Mutational series of a minibinder against a PAS fold-4 domain

A site built largely from loops poses an awkward chemical problem: a binder must satisfy exposed backbone polar groups while covering the nonpolar side chains scattered among them. An 89-residue minibinder was modelled against such a site on a PAS fold-4 domain-containing protein from Chromatiaceae. All structures and binding outcomes were computed, not measured.

Target sequence: MTEQADRPRCVHRINADGRISFVNDHWLAFASNNGYETSRTLVLGQALIDAISDEETQHIYAQLIERVCASGRAIRFGYRCDAPDRRRWMQMRMHRLPASEEIEFASELLHEEPRPPVALIHPPRPPSPPEDVLSMCSWCKAVLAEQSWVEIEQAVIKLRLFVADGMPRISHGICPDCKDRLLAGESTS

Starting binder sequence: SFPEQVNWPRAYVMAVISYLEKQAAEAGGGAEALNRKIERLKALLQELRALFLEKQELVASGRASREEIRRVKRRIREVAFEVYRVLAQ

A model of the two together, with the target as the first chain:
Amino acid sequence: MTEQADRPRCVHRINADGRISFVNDHWLAFASNNGYETSRTLVLGQALIDAISDEETQHIYAQLIERVCASGRAIRFGYRCDAPDRRRWMQMRMHRLPASEEIEFASELLHEEPRPPVALIHPPRPPSPPEDVLSMCSWCKAVLAEQSWVEIEQAVIKLRLFVADGMPRISHGICPDCKDRLLAGESTS
Amino acid sequence: SFPEQVNWPRAYVMAVISYLEKQAAEAGGGAEALNRKIERLKALLQELRALFLEKQELVASGRASREEIRRVKRRIREVAFEVYRVLAQ
């Protein structure tokens, strides 16, 4: 029987200006394991929005932050934080800290599956951008292939990625299912 | 976003290193080529880290010339190409 002890959580907070005001040790370790340069000195004071690469995800986080502030209720949602060699199912919890007006983000790893590493890296050739742009959802990591959103491993097969020297650029966004889920207004724990 | 996002190029190289280390351990003797590839990839990752830190320092100073920043960006691209070449071996 699996122990029900508290799982480690990646915690960060933003102040009223939207700047990172706190990160815990697990957050730093998780970021390092995901290939980022990590230290509190480099992270504290940065605007959260500047760490988000796609405009749609920026807008969704802005709406979620507004909802937490307006309602005073915590928001929870599931998302994927895949690495090349593993799928990860995460749960985010956002809530306002009453004394400081900070918003706390706590991410918990719920489940993890290993996989053969997926290389989504650009070829070394002089740039001639591919005609195709590969759409990936920042929230569930599904990839748009043949008019449906599929796991990245299936997208590699369906689109015959890595068969030729050319690799499509990756454009991050949000799939319709994640957009509906995140914008449906759920505000429960 | 922060821990929710993965620096895919670096994470992929880290994953390949882990995979190759497992293969080298299982092979016992005769893992010299694997060990050389592992050490080369580790060295390239360290060089990329140093270059990203250098670029951050130049930008943060507010006094770096466009040519200084361009030189560091060019070097980052060169090291990234070498990583890809080693991965393809």

Each variant was made from, and compared with, the best binder so far, termed the reference. Mutations always refer to the binder.

Ala15Leu enlarged a first-helix residue that lay against target Asp85 and Pro117. It was predicted to leave the binder far less able to bind. No reliable complex emerged, possibly because leucine was too large for the space.

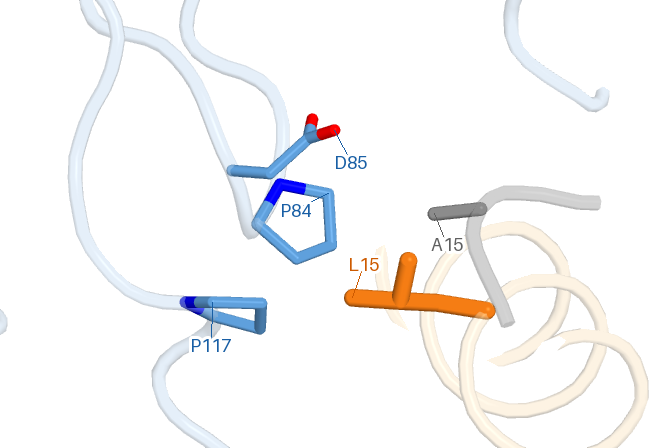
Ala15Leu near target Pro84, Asp85 and Pro117, with the old side chain gray, the new one orange and target residues blue. The close-ups each come from a single predicted structure, whose polar contacts are dashed; the text counts only contacts that most of the models share.

Ala15Gly removed the methyl group facing the same two target residues. The modelled complex was much weaker than the reference, and its geometry was uncertain. Glycine offers less packing surface and tends to loosen helices, so the two results suggested a need for a small side chain.

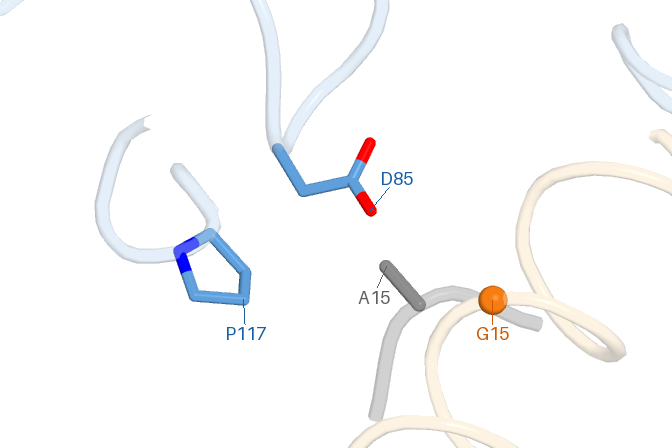
Ala15Gly laid onto the reference pose, with target Asp85 and Pro117.

Asn7Tyr altered the binder's N-terminal loop, where asparagine made a backbone-to-backbone hydrogen bond with target Asn34, bonded to the Gly35 backbone and touched Gly35 and Tyr36. In short, the prediction was much worse. The binder could not be placed with confidence, perhaps because this version relied on asparagine's polar side chain.

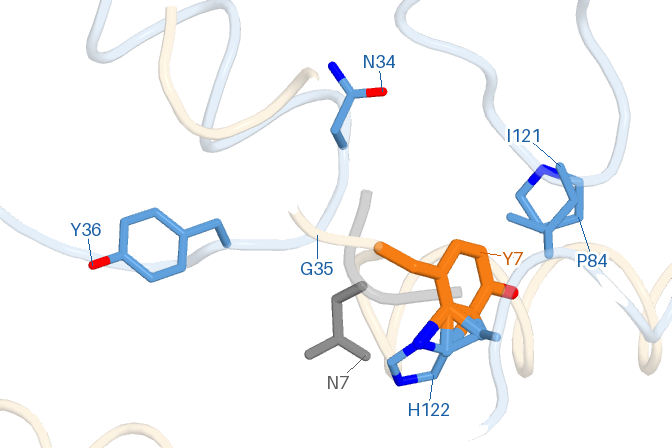
Asn7Tyr with target Asn34, Gly35, Tyr36 and Pro84.

Asn7Glu put a longer, charged side chain beside the same target loop. This variant was computed to bind far worse, with no dependable pose. A carboxylate cannot donate hydrogen bonds as an amide does, which may have mattered beside exposed backbone.

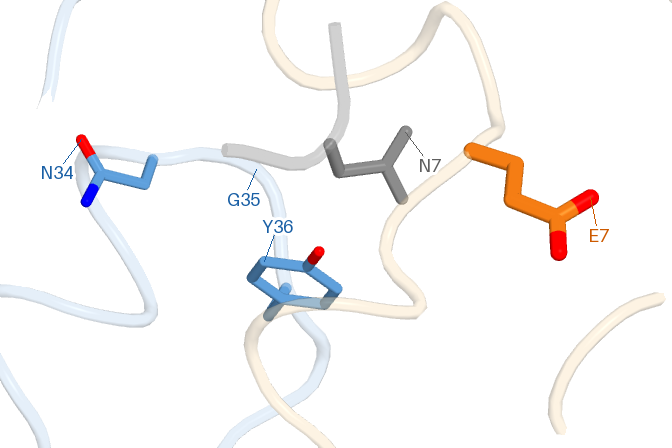
Asn7Glu laid onto the reference pose, with target Asn34, Gly35 and Tyr36.

Pro3Asp replaced a loop proline that rested on target Trp27 and hydrogen-bonded through its backbone to Asn34. The predicted consequence for complex formation was a large loss. No clear binding mode remained, and a charge was probably ill suited to this nonpolar contact.

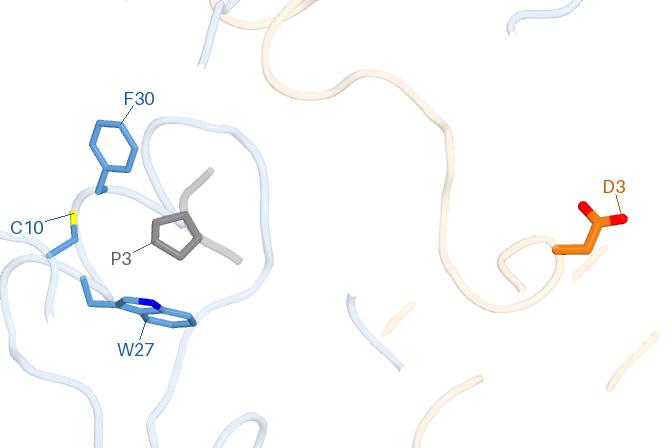
Pro3Asp laid onto the reference pose, with target Cys10, Trp27 and Phe30.

Glu4Pro changed the next loop residue, which touched target Tyr79. It was expected to leave the binder better able to bind, and the variant became the reference. The proline met target Cys10, Phe30 and Ser107. Binder Ser1 gained backbone hydrogen bonds to target Ser53 and Ser138, while binder Phe2 left target Trp27, Leu48 and Ala51. A rigid, nonpolar ring apparently seated the loop in a more favorable arrangement.

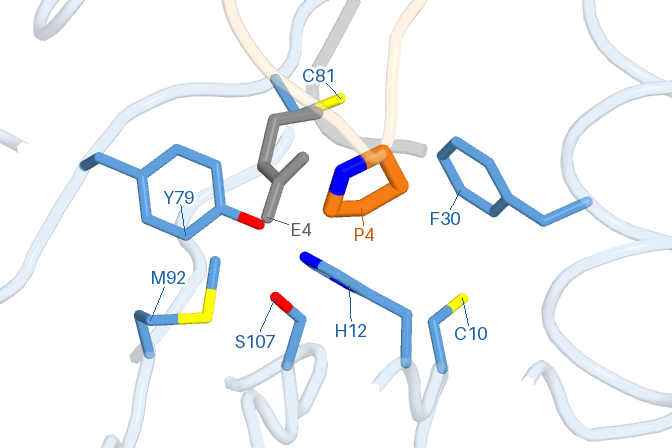
Glu4Pro with target Cys10, Phe30, Tyr79 and Ser107.

Asn7Ile replaced an asparagine that still paired with the backbone of target Asn34 and touched Gly35 and Tyr36. The complex was predicted to be far less tight than the reference and had no trustworthy pose. Branching close to the main chain may have disturbed the backbone pairing.

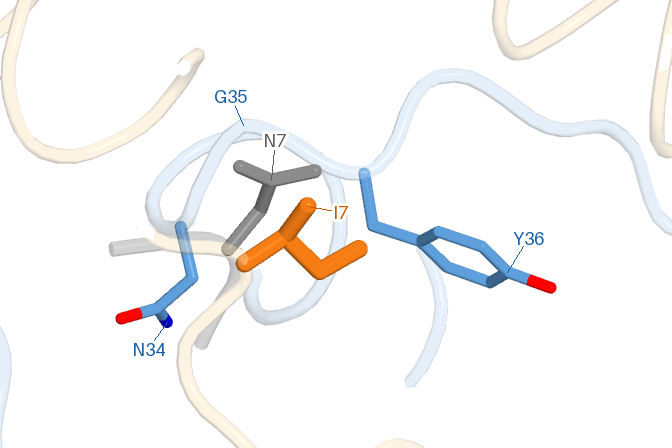
Asn7Ile with target Asn34, Gly35 and Tyr36.

Pro3Ala removed a ring that now lay against target Leu48 and Ala51. The computed verdict was far worse. Alanine only grazed target His12, Trp27, Tyr61, Tyr79 and Met92. Binder Ser1 lost its hydrogen bonds and binder Phe2 returned to target Trp27 and Ala51, suggesting that Pro3 helped hold the binder loop in register.

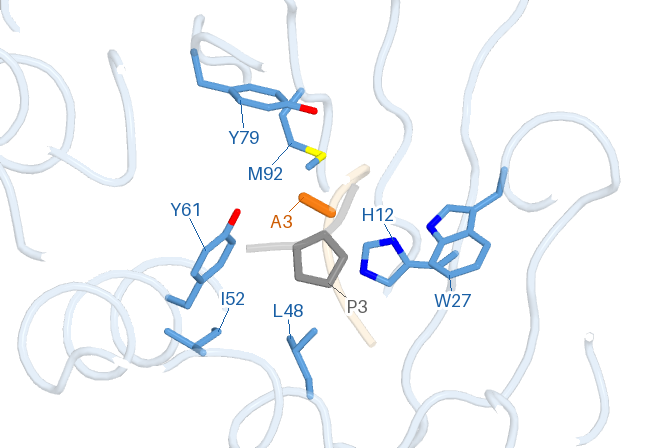
Pro3Ala with target His12, Trp27, Leu48 and Tyr79.

Leu53Ala shortened a second-helix residue that touched target Glu37. The variant was predicted to bind much worse. Alanine made no consistent contact, and binder Ala11 lost target Asn34, although binder Arg77 reached target Pro124. Leucine's bulk probably supported this side of the interface.

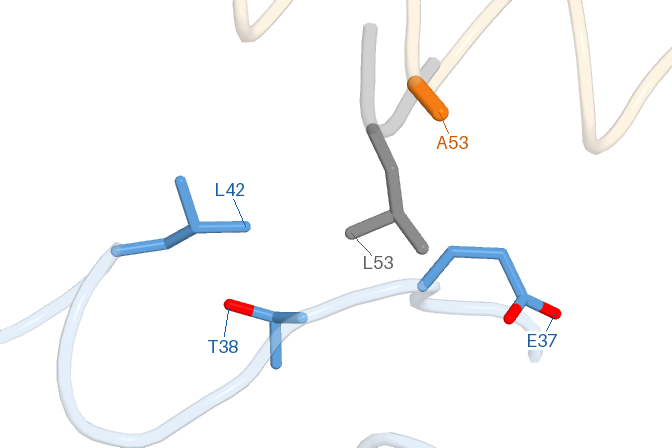
Leu53Ala with target Glu37, Thr38 and Leu42.

Pro9Ile exchanged a proline near the start of the first helix that contacted target Met167. The modelled effect on binding was a large loss. Isoleucine merely brushed target Ile121, and binder Phe2 and Arg49 lost packing against target Phe77 and Glu37, respectively. Proline may have set the angle between loop and helix.

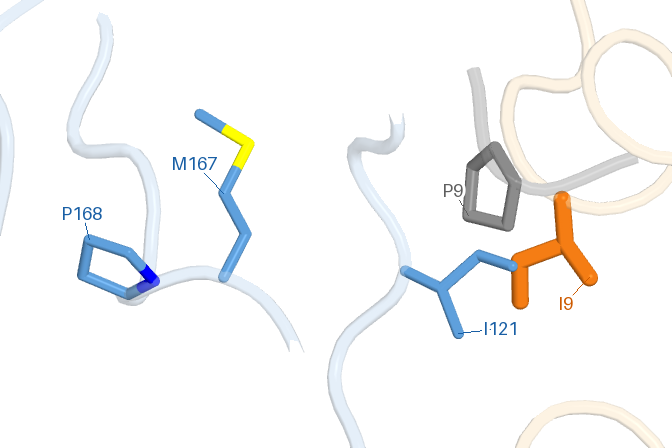
Pro9Ile with target Ile121, Met167 and Pro168.

Arg10Ser replaced a first-helix arginine that touched target Gly35 and hydrogen-bonded to its backbone. It was predicted to leave the binder much less able to bind. No convincing complex formed, possibly because serine offered little nonpolar surface to cover the glycine.

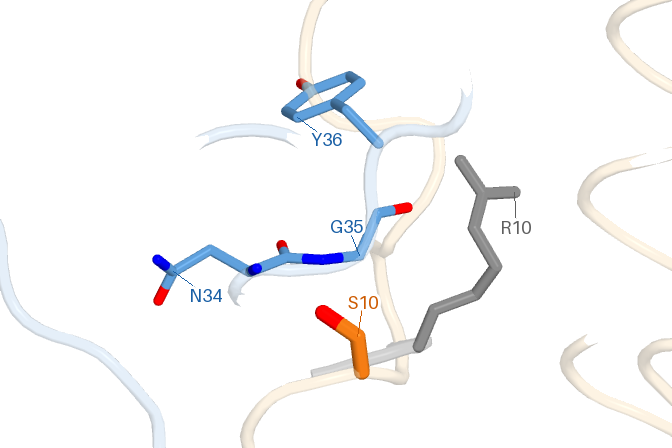
Arg10Ser laid onto the reference pose, with target Asn34, Gly35 and Tyr36.

Trp8Val removed a first-helix indole that contacted target Asp82, Ala83, Pro84, Leu120 and Ile152 and hydrogen-bonded to the Val118 backbone. The computed complex was far weaker than the reference, with no well-defined arrangement. Valine presumably could replace neither the broad ring nor its hydrogen-bond donor.

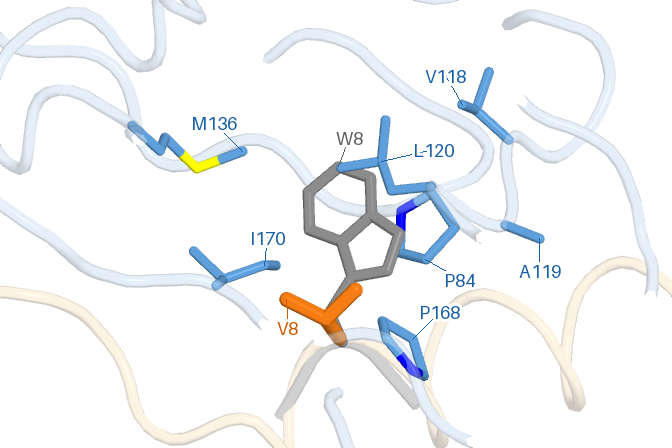
Trp8Val laid onto the reference pose, with target Pro84, Val118 and Leu120.

Arg10Val placed a short, branched side chain where arginine touched and bonded to target Gly35. Put briefly, the prediction was far better, and this variant, retaining Glu4Pro, became the reference. Valine covered Gly35 without the hydrogen bond. Binder Gln56 gained a hydrogen bond to target Thr38, while binder Trp8 and Ala11 lost target Ile152 and Asn34, respectively. Given the serine result, compact nonpolar packing seemed to matter more here than polarity.

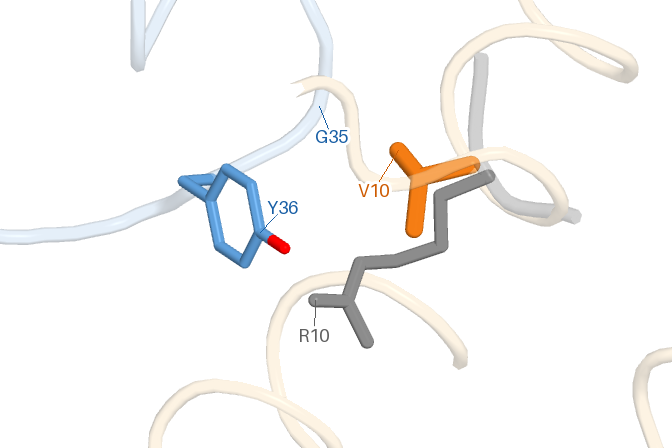
Arg10Val with target Gly35 and Tyr36.

Ala80Leu enlarged a third-helix residue that scarcely reached target Ile121. The variant was predicted to bind about as well and was not carried forward. Leucine settled against Ile121 and binder Tyr84 met target Val163, but these contacts apparently added little.

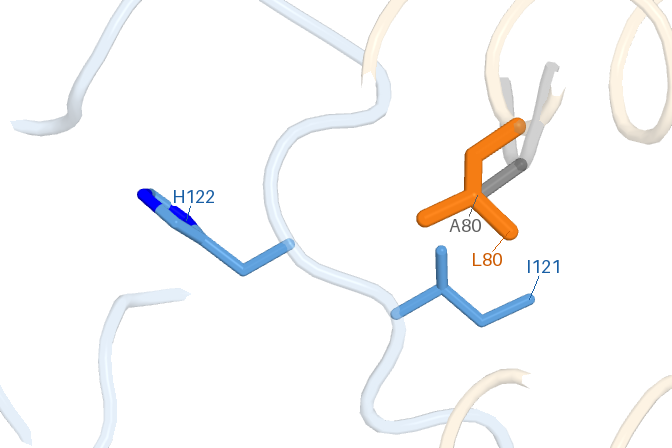
Ala80Leu with target Ile121 and His122.

Tyr12Lys replaced a first-helix ring that spanned target Pro84, Pro117, Val118, Ala119 and Ile121. The expected consequence for binding was a loss. Lysine touched only target Pro84 and Leu120. Binder Phe2 and Ala15 lost target Phe77 and Pro117, respectively, although binder Arg49 bonded to the backbone of target Ser32. A flexible, charged chain probably covered this nonpolar patch less well.

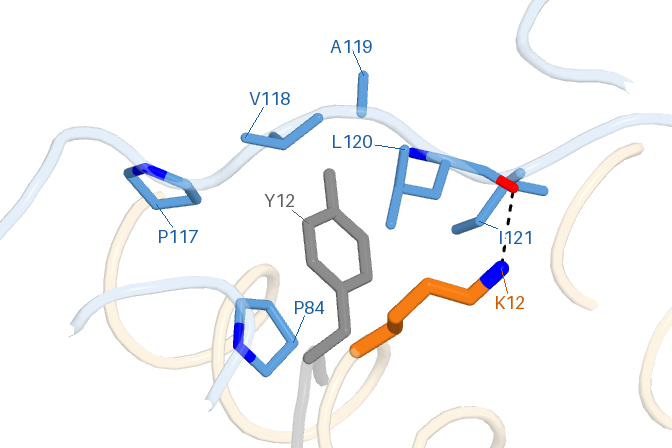
Tyr12Lys with target Pro84 and Pro117 through Ile121.

Asn7Tyr was made again, now in the reference carrying Pro4 and Val10, where asparagine bonded to target Asn34 and Gly35 and touched Gly35 and Tyr36. It was predicted to leave the binder about as able to bind, and the reference was kept. Tyrosine preserved the backbone pairing and packing but not the Gly35 bond. Binder Phe52 met target Tyr36, and binder Gln56 bonded to the backbone of target Glu37, while binder Gln5 and Leu53 lost their links to target Ala51 and Glu37, respectively. The two retained mutations may have made the interface more tolerant, though their contributions were not separated.

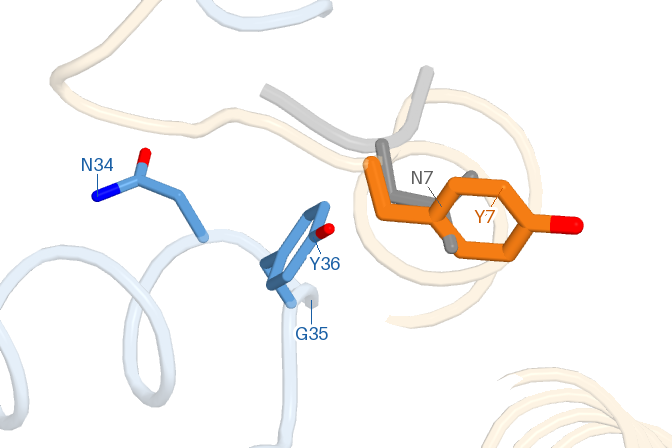
Asn7Tyr with target Asn34, Gly35 and Tyr36.

The best design overall was Glu4Pro/Arg10Val, which had a confidently modelled interface and was predicted to bind far better than the start.

Final binder sequence: SFPPQVNWPVAYVMAVISYLEKQAAEAGGGAEALNRKIERLKALLQELRALFLEKQELVASGRASREEIRRVKRRIREVAFEVYRVLAQ

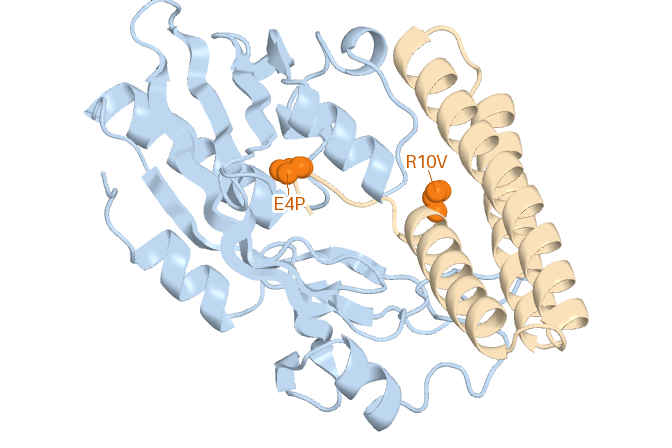
The whole final complex, with the target pale blue, the binder pale orange and the Glu4Pro/Arg10Val side chains as orange spheres.

The predictions favored an interface carried by the binder's N-terminal loop and first helix. In the loop, they preferred prolines at positions 3 and 4 against nonpolar target surface, with backbone pairing from positions 1 and 7 to target Ser53 and Asn34. Asparagine was the safest residue at position 7, where tyrosine was tolerated only in the improved background. Along the helix, they favored tryptophan at 8 and an aromatic ring at 12 around target Pro84, proline at 9, a compact nonpolar residue at 10 over target Gly35, and alanine at 15, with support from leucine at 53 in the second helix. They argued against charge at positions 3, 4 and 12, glutamate or isoleucine at 7, serine at 10, trimming positions 8 or 53, and either enlarging or removing the side chain at 15. Extra bulk at position 80 brought no predicted benefit.